Biochemist: The target is a DUF3783 domain-containing protein from Eubacteriales: METVLLYQIKGTKTAVLLKPVLLKLGIRVRIVEPEQYLQSIGFLAGNKAFAESPEAYDGAGFDEPMMVMAGFSERKLDLFLTEMRRKKVPPIALKAIVTTQNQAWNSLQLYRELKEEHEKMKSYRK

The starting nanobody, numbered sequentially, is: QVQLQESGGGLVQAGGSLRLSCAASGRVSKIYGAGWYRQAPGKERELVATITLIGNTNYADSVRGRFTIARDNAKNTVYLQMNSLNPEDTAVYYCNAQPIVGFAVSDIDYWGQGTQVTVSS

Backbone model:
């Protein structure tokens, strides 16, 4: 079942506009709180092969929205991104798909890798 | 690095056809959204056509029925088939795409340098 992990999105226009899109498409949502940032992405996405970590994160984390998409087919990914645009959901700059490799990462690792890639992409659009 | 290169422009008589190509190269796993835009002298750039990852299309009213956007995902290439051209179609045509790089899905638009299409009377 498709699952979206959402970070740092509470109280935003994006959160308000994204909810009906997720409901329409039957996408499960999980709001990931900072104390969960040391859990594996696989665990957070509901993959039972990944055990819950007992360690809670108590650090600073990160302060910008991030969205992680797990279990999406190409069809469902296309439907989701198209519907977000149709409904004028503000862009979420940091978006990732879950892979075999990154599902073992925690949210802090994913954020750092995704942010680095995002900055590279920004530098090439000029 | 993601790069977009347009080709296929040129001079054509009214009523003729051209096929534009836009090839993505570099660090690109997929193109999930793409489109063609055009800009005539003294006018603002305007949308011509868009295509999604799975092939859903949209067209500006001025080109509907005459132009067809298509994609070849294996080649990371997007095409614009332009039929029944008229002088009002004269413009520089730009390819636009949103790539997926590794696991990163971006809203950042990449643009090609443009290809000139000139339709003579």
């Amino acid at each position: 079942m498709e699952t979206v992990l959402l970070y740092q999105i509470k109280g935003t226009k994006t959160a308000v506009l994204l909810k009906p899109v997720l409901l329409k498409l039957g996408i499960r949502v999980r709001i990931v709180e900072p104390e969960q940032y040391l859990q594996s992405i696989g665990f957070l996405a509901g993959n039972k092969a990944f055990a819950e970590s007992p360690e809670a994160y108590d650090g600073a984390g990160f302060d910008e929205p991030m969205m992680v998409m797990a279990g999406f087919s190409e069809r469902k990914l296309d439907l989701f991104l198209t519907e977000m645009r149709r409904k004028k959901v503000p862009p979420i700059a940091l978006k990732a798909i879950v892979t075999t490799q990154n599902q073992a990462w925690n949210s802090l690792q994913l954020y750092r890798e995704l942010k680095e890639e995002h900055e590279k992409m920004k530098s090439y659009r000029k | 690095q993601v790069q977009l290169q347009e080709s296929g422009g040129g001079l054509v008589q009214a009523g003729g056809s051209l096929r534009l190509s836009c090839a993505a190269s570099g660090r690109v796993s997929k193109i999930y959204g793409a489109g063609w835009y055009r800009q005539a002298p003294g006018k603002e750039r305007e949308l011509v056509a868009t295509i999604t990852l799975i092939g859903n299309t949209n067209y500006a009213d001025s080109v509907r029925g005459r132009f067809t956007i298509a994609r070849d995902n294996a080649k990371n290439t997007v095409y614009l088939q332009m039929n029944s051209l008229n002088p009002e179609d004269t413009a520089v045509y730009y390819c636009n795409a949103q790539p997926i790089v590794g696991f990163a899905v971006s809203d950042i638009d990449y643009w090609g340098q443009g290809t000139q299409v000139t339709v003579s009377s």

Structural biologist: All structures and outcomes here are computed predictions, which may not reflect real binding.

Biochemist: Is Y32N+F103M predicted to weaken binding?

Structural biologist: No, predicted binding looks unaffected, and the starting design stays. In CDR1, Asn32 largely gives up tyrosine's packing against target Leu81. In CDR3, Met103 sits much as phenylalanine does among target Ala96, Trp105, Leu110 and Leu114, keeping the backbone hydrogen bond to Ile97.

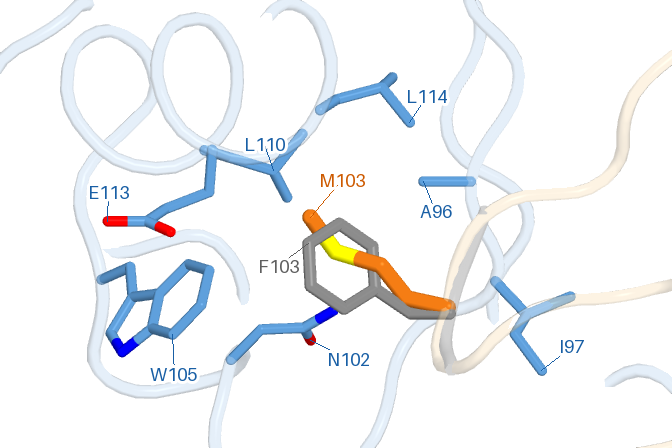
F103M beside target Ile97, Trp105, Leu110 and Leu114, with the old side chain gray, the new one orange and target residues blue. Dashes in these pictures mark polar contacts in a single prediction; the text counts only contacts that most of the models share.

Biochemist: Would one expect the G33L variant to bind less well?

Structural biologist: No, one would expect better binding, so it is carried forward. Glycine at this CDR1 position makes no lasting contact, whereas leucine just reaches target Arg85. So light a touch may not explain the whole gain.

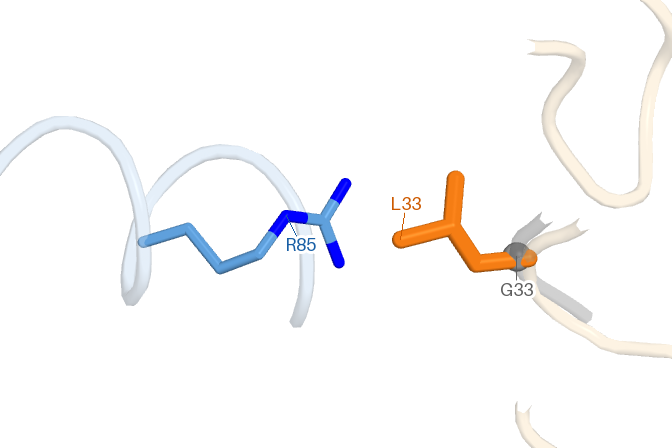
G33L beside target Arg85.

Biochemist: Does the V101T variant lose predicted affinity?

Structural biologist: Yes, it does. Val101 in CDR3 rests against target Glu117 and Met121. Threonine keeps the methionine contact and hydrogen-bonds to Glu117, but that bond apparently cannot make up for the lost nonpolar surface.

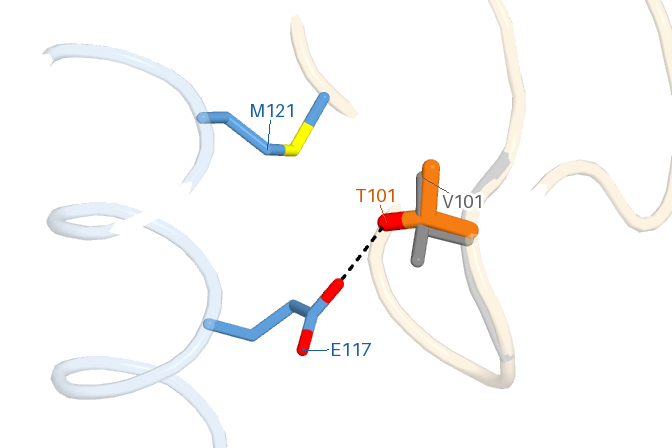
V101T with target Glu117 and Met121.

Biochemist: Does P99V weaken modelled binding?

Structural biologist: No, it strengthens it in the model, giving the best design so far. Pro99 in CDR3 has no stable target contact, and valine only grazes target Met121, so the contacts leave the improvement unexplained.

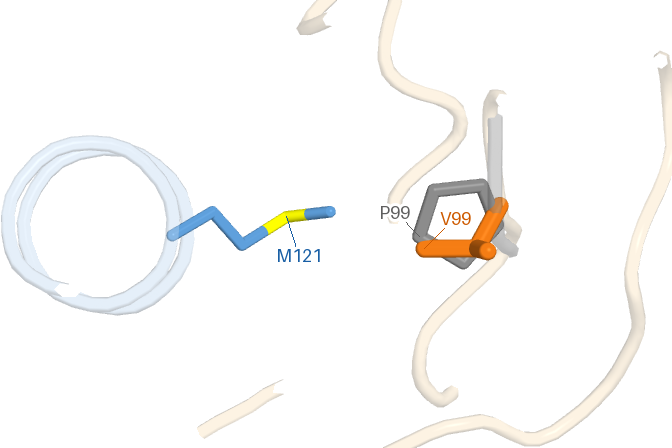
P99V near target Met121.

Biochemist: Would one expect poorer binding from V28I+L33G?

Structural biologist: Yes, the model predicts weaker binding. Neither residue at CDR1 position 28 steadily engages the target, while Gly33 removes the leucine that now lies against target Arg85. That fits the earlier benefit of leucine, though Ile28 could also contribute.

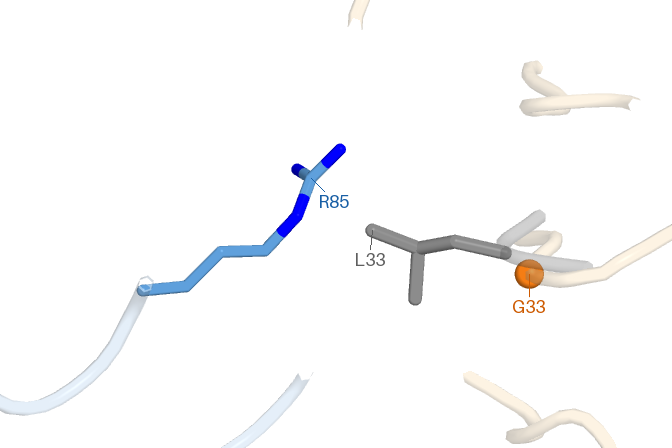
L33G beside target Arg85.

Biochemist: Does the L53T variant lose computed affinity?

Structural biologist: Yes, computed affinity falls. Leu53 in CDR2 lies across target Glu74 and Asp78, a helical turn apart. The shorter threonine packs only against Glu74, suggesting that leucine's nonpolar reach matters.

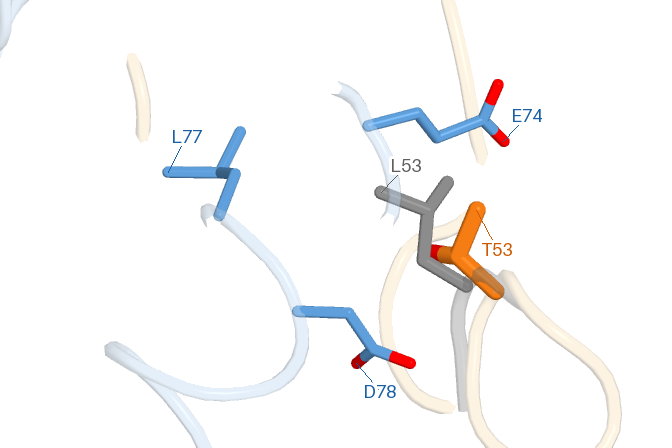
L53T with target Glu74, Leu77 and Asp78.

Biochemist: Is L33G+V101T predicted to weaken binding?

Structural biologist: Yes, the predicted loss is large. Gly33 gives up the contact with target Arg85, and Thr101 again brings a hydroxyl to target Glu117. Each residue is the poorer choice when compared singly, so their costs probably accumulate.

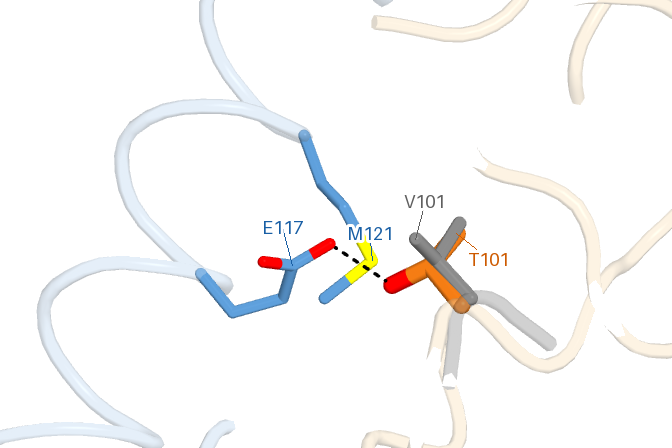
V101T beside target Glu117 and Met121.

Biochemist: Would one expect D107I to bind less well than the best design so far?

Structural biologist: Yes, weaker binding is predicted. Asp107 in CDR3 forms a salt bridge with target Lys95. Isoleucine instead packs against target Leu77, Leu81, Lys95 and Ile97 as the nanobody shifts, and binder Arg27 loses its salt bridge to target Glu117. The new contacts seem not to repay those losses.

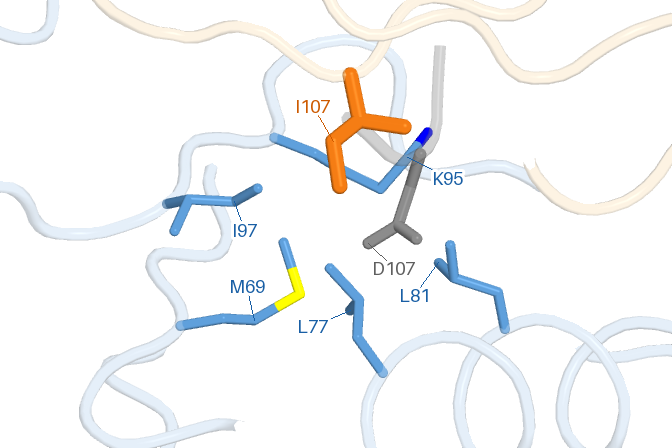
D107I with target Leu77, Leu81, Lys95 and Ile97, the old binder overlaid on the new pose.

Biochemist: Does the I108S variant lose predicted affinity?

Structural biologist: Yes, predicted affinity drops. Ile108 in CDR3 nestles against target His118, Met121, Lys122 and Arg125 along a helix. Serine trades all that packing for a hydrogen bond to Arg125, and the salt bridge from binder Asp107 to target Lys95 also disappears.

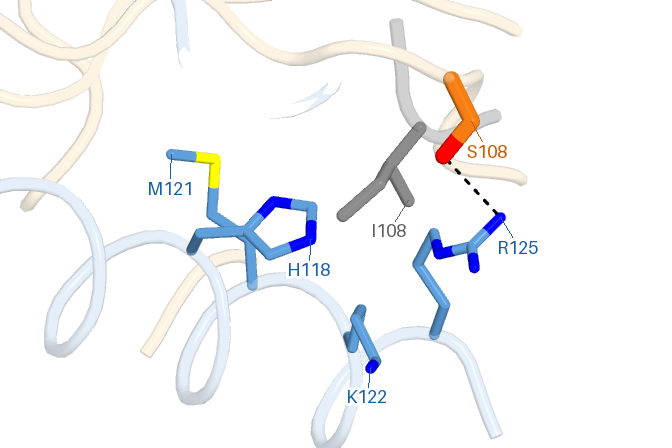
I108S with target His118, Met121, Lys122 and Arg125.

Biochemist: Does D107S weaken modelled binding?

Structural biologist: No, modelled binding looks about the same, and aspartate stays. Serine replaces the salt bridge with hydrogen bonds to target Lys95 and the backbone of Ile92. A small polar group apparently suffices here, even without a charge.

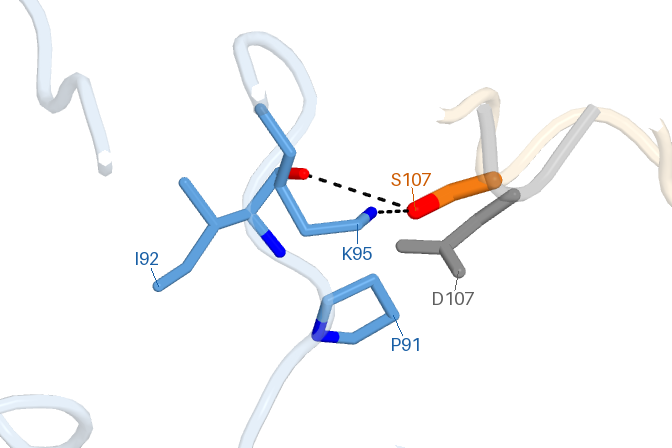
D107S with target Pro91, Ile92 and Lys95.

Biochemist: Would one expect poorer binding from I108A?

Structural biologist: Yes, binding is expected to be weaker. Alanine still meets target Arg125 but loses His118, Met121 and Lys122. Since both serine and alanine fall short, this position probably needs nonpolar bulk.

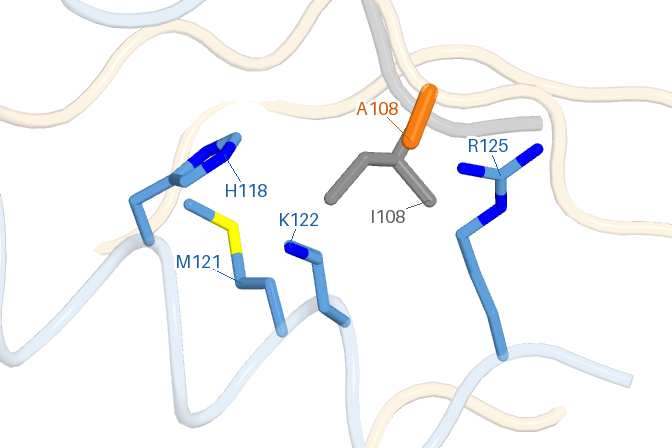
I108A with target His118, Met121, Lys122 and Arg125.

Biochemist: Does the V105S variant lose computed affinity?

Structural biologist: Yes, it does. Val105 in CDR3 pairs its backbone with that of target Lys95, on a strand, and also covers target Met69 and Ile97. Serine keeps the pairing but loses those hydrophobic contacts, which likely accounts for the decline.

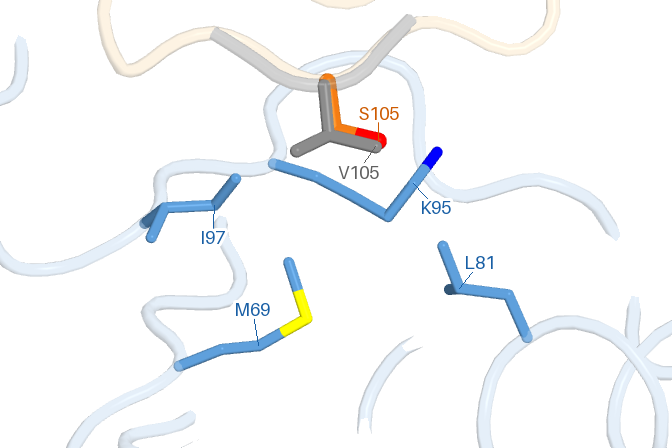
V105S with target Met69, Leu81, Lys95 and Ile97.

Biochemist: Is D107W predicted to weaken binding?

Structural biologist: Yes, it is. Tryptophan leans on target Ala93 and His118 but forfeits the salt bridge to Lys95. As with isoleucine, extra packing seems a poor substitute for a side chain that bonds with that lysine.

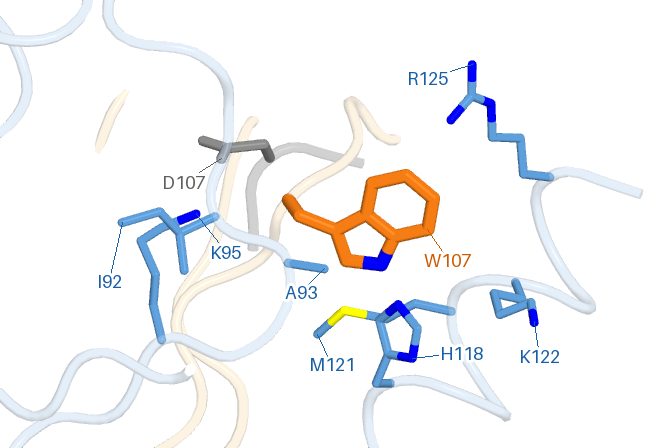
D107W with target Ala93, Lys95 and His118.

Biochemist: Would one expect the L33W+N56R variant to bind less well?

Structural biologist: No, better binding is expected, and both mutations are kept. Trp33 takes over leucine's contact with target Arg85, where an aromatic ring could suit the positive charge. Arg56 in CDR2, like asparagine, only brushes target Asp78. Binder Gln98 gains a hydrogen bond to Arg85, while binder Leu53 adds packing against target Leu77 and a backbone hydrogen bond to Asp78. Neither mutation can be credited alone.

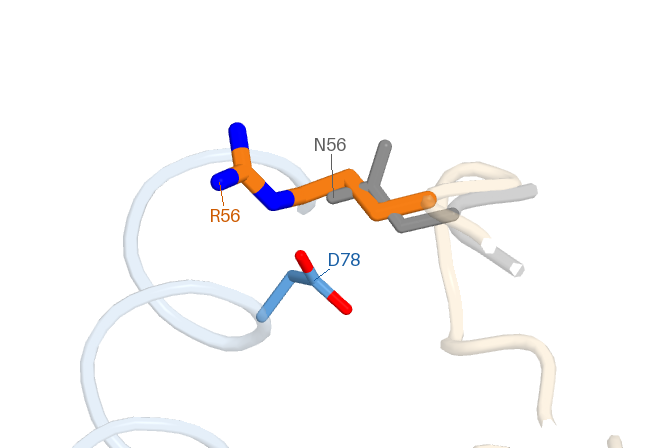
N56R near target Asp78.

Biochemist: Does the R56Y+F103L variant lose predicted affinity?

Structural biologist: No, predicted affinity is preserved, and the best design so far stands. Tyr56 exchanges arginine's faint contact with target Asp78 for a hydrogen bond to Arg75. Leu103 keeps target Trp105, Leu114 and the backbone bond to Ile97, but loses Ala96, Leu110 and Glu113. The mutations may each be neutral, or may offset one another.

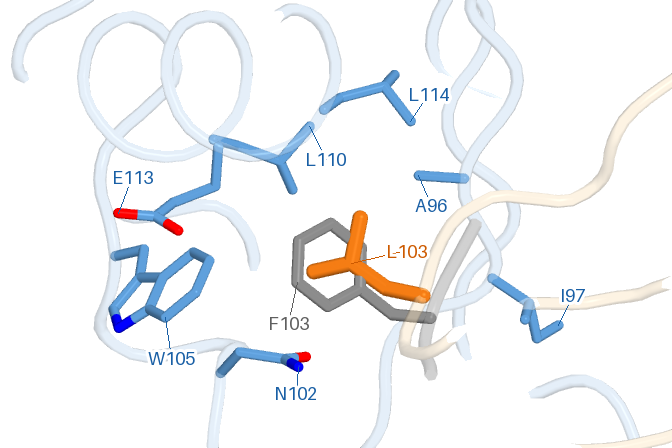
F103L with target Ala96, Ile97, Trp105, Leu110, Glu113 and Leu114.

Biochemist: Does L53K weaken modelled binding?

Structural biologist: Yes, modelled binding is far weaker. Leu53 fits against target Glu74, Leu77 and Asp78, with its backbone bonded to Asp78. Lysine hardly reaches either acid and loses both Leu77 and that bond. Despite its negative charge, this patch appears to reward nonpolar packing at position 53.

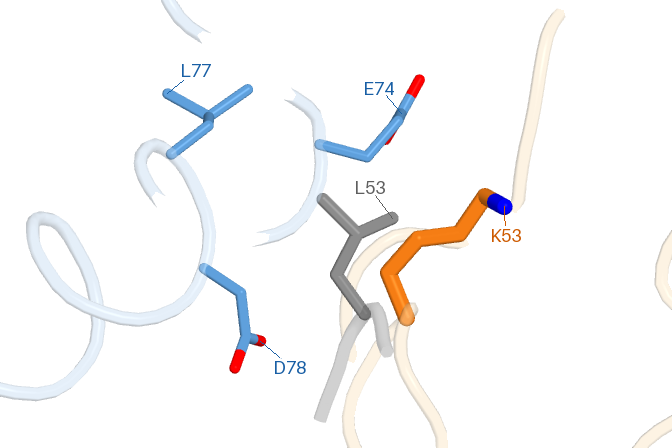
L53K with target Glu74, Leu77 and Asp78.

Biochemist: Which design comes out best overall?

Structural biologist: The one carrying G33W+N56R+P99V, which has a confidently modelled interface and is predicted to bind far better than the start: QVQLQESGGGLVQAGGSLRLSCAASGRVSKIYWAGWYRQAPGKERELVATITLIGRTNYADSVRGRFTIARDNAKNTVYLQMNSLNPEDTAVYYCNAQVIVGFAVSDIDYWGQGTQVTVSS

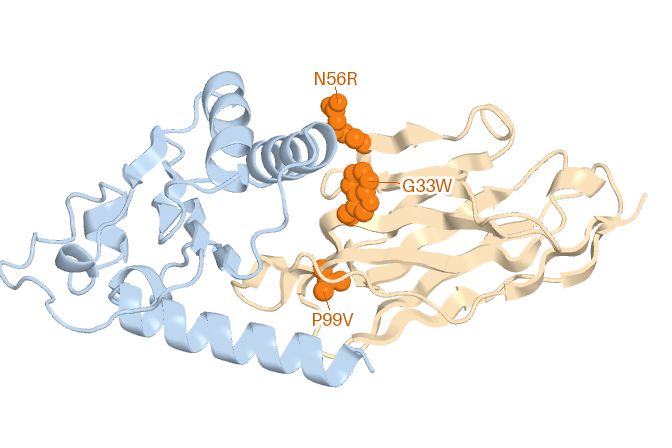
The final complex, with the target pale blue, the binder pale orange and the G33W+N56R+P99V side chains as orange spheres.

Biochemist: What does this target want from a binder?

Structural biologist: The predictions favor a largely hydrophobic CDR3. Binder Phe103 and Val105 pair their backbones with target Ile97 and Lys95 and cover nearby nonpolar residues, while binder Val101 and Ile108 lie along the helix bearing target Met121. Methionine and leucine look tolerable at 103, though each appears only alongside another mutation. Position 107 suits a small polar partner for target Lys95, and valine is preferred to proline at 99.

In the other loops, they favor Leu53 against the helix carrying target Glu74 and Asp78, and a large residue at 33 against target Arg85: leucine, or tryptophan together with binder Arg56. They disfavor glycine at 33, threonine or lysine at 53, threonine at 101, serine at 105, bulky hydrophobic residues at 107 and small ones at 108. At 101 and 108, a new hydrogen bond is not expected to repay the loss of nonpolar surface.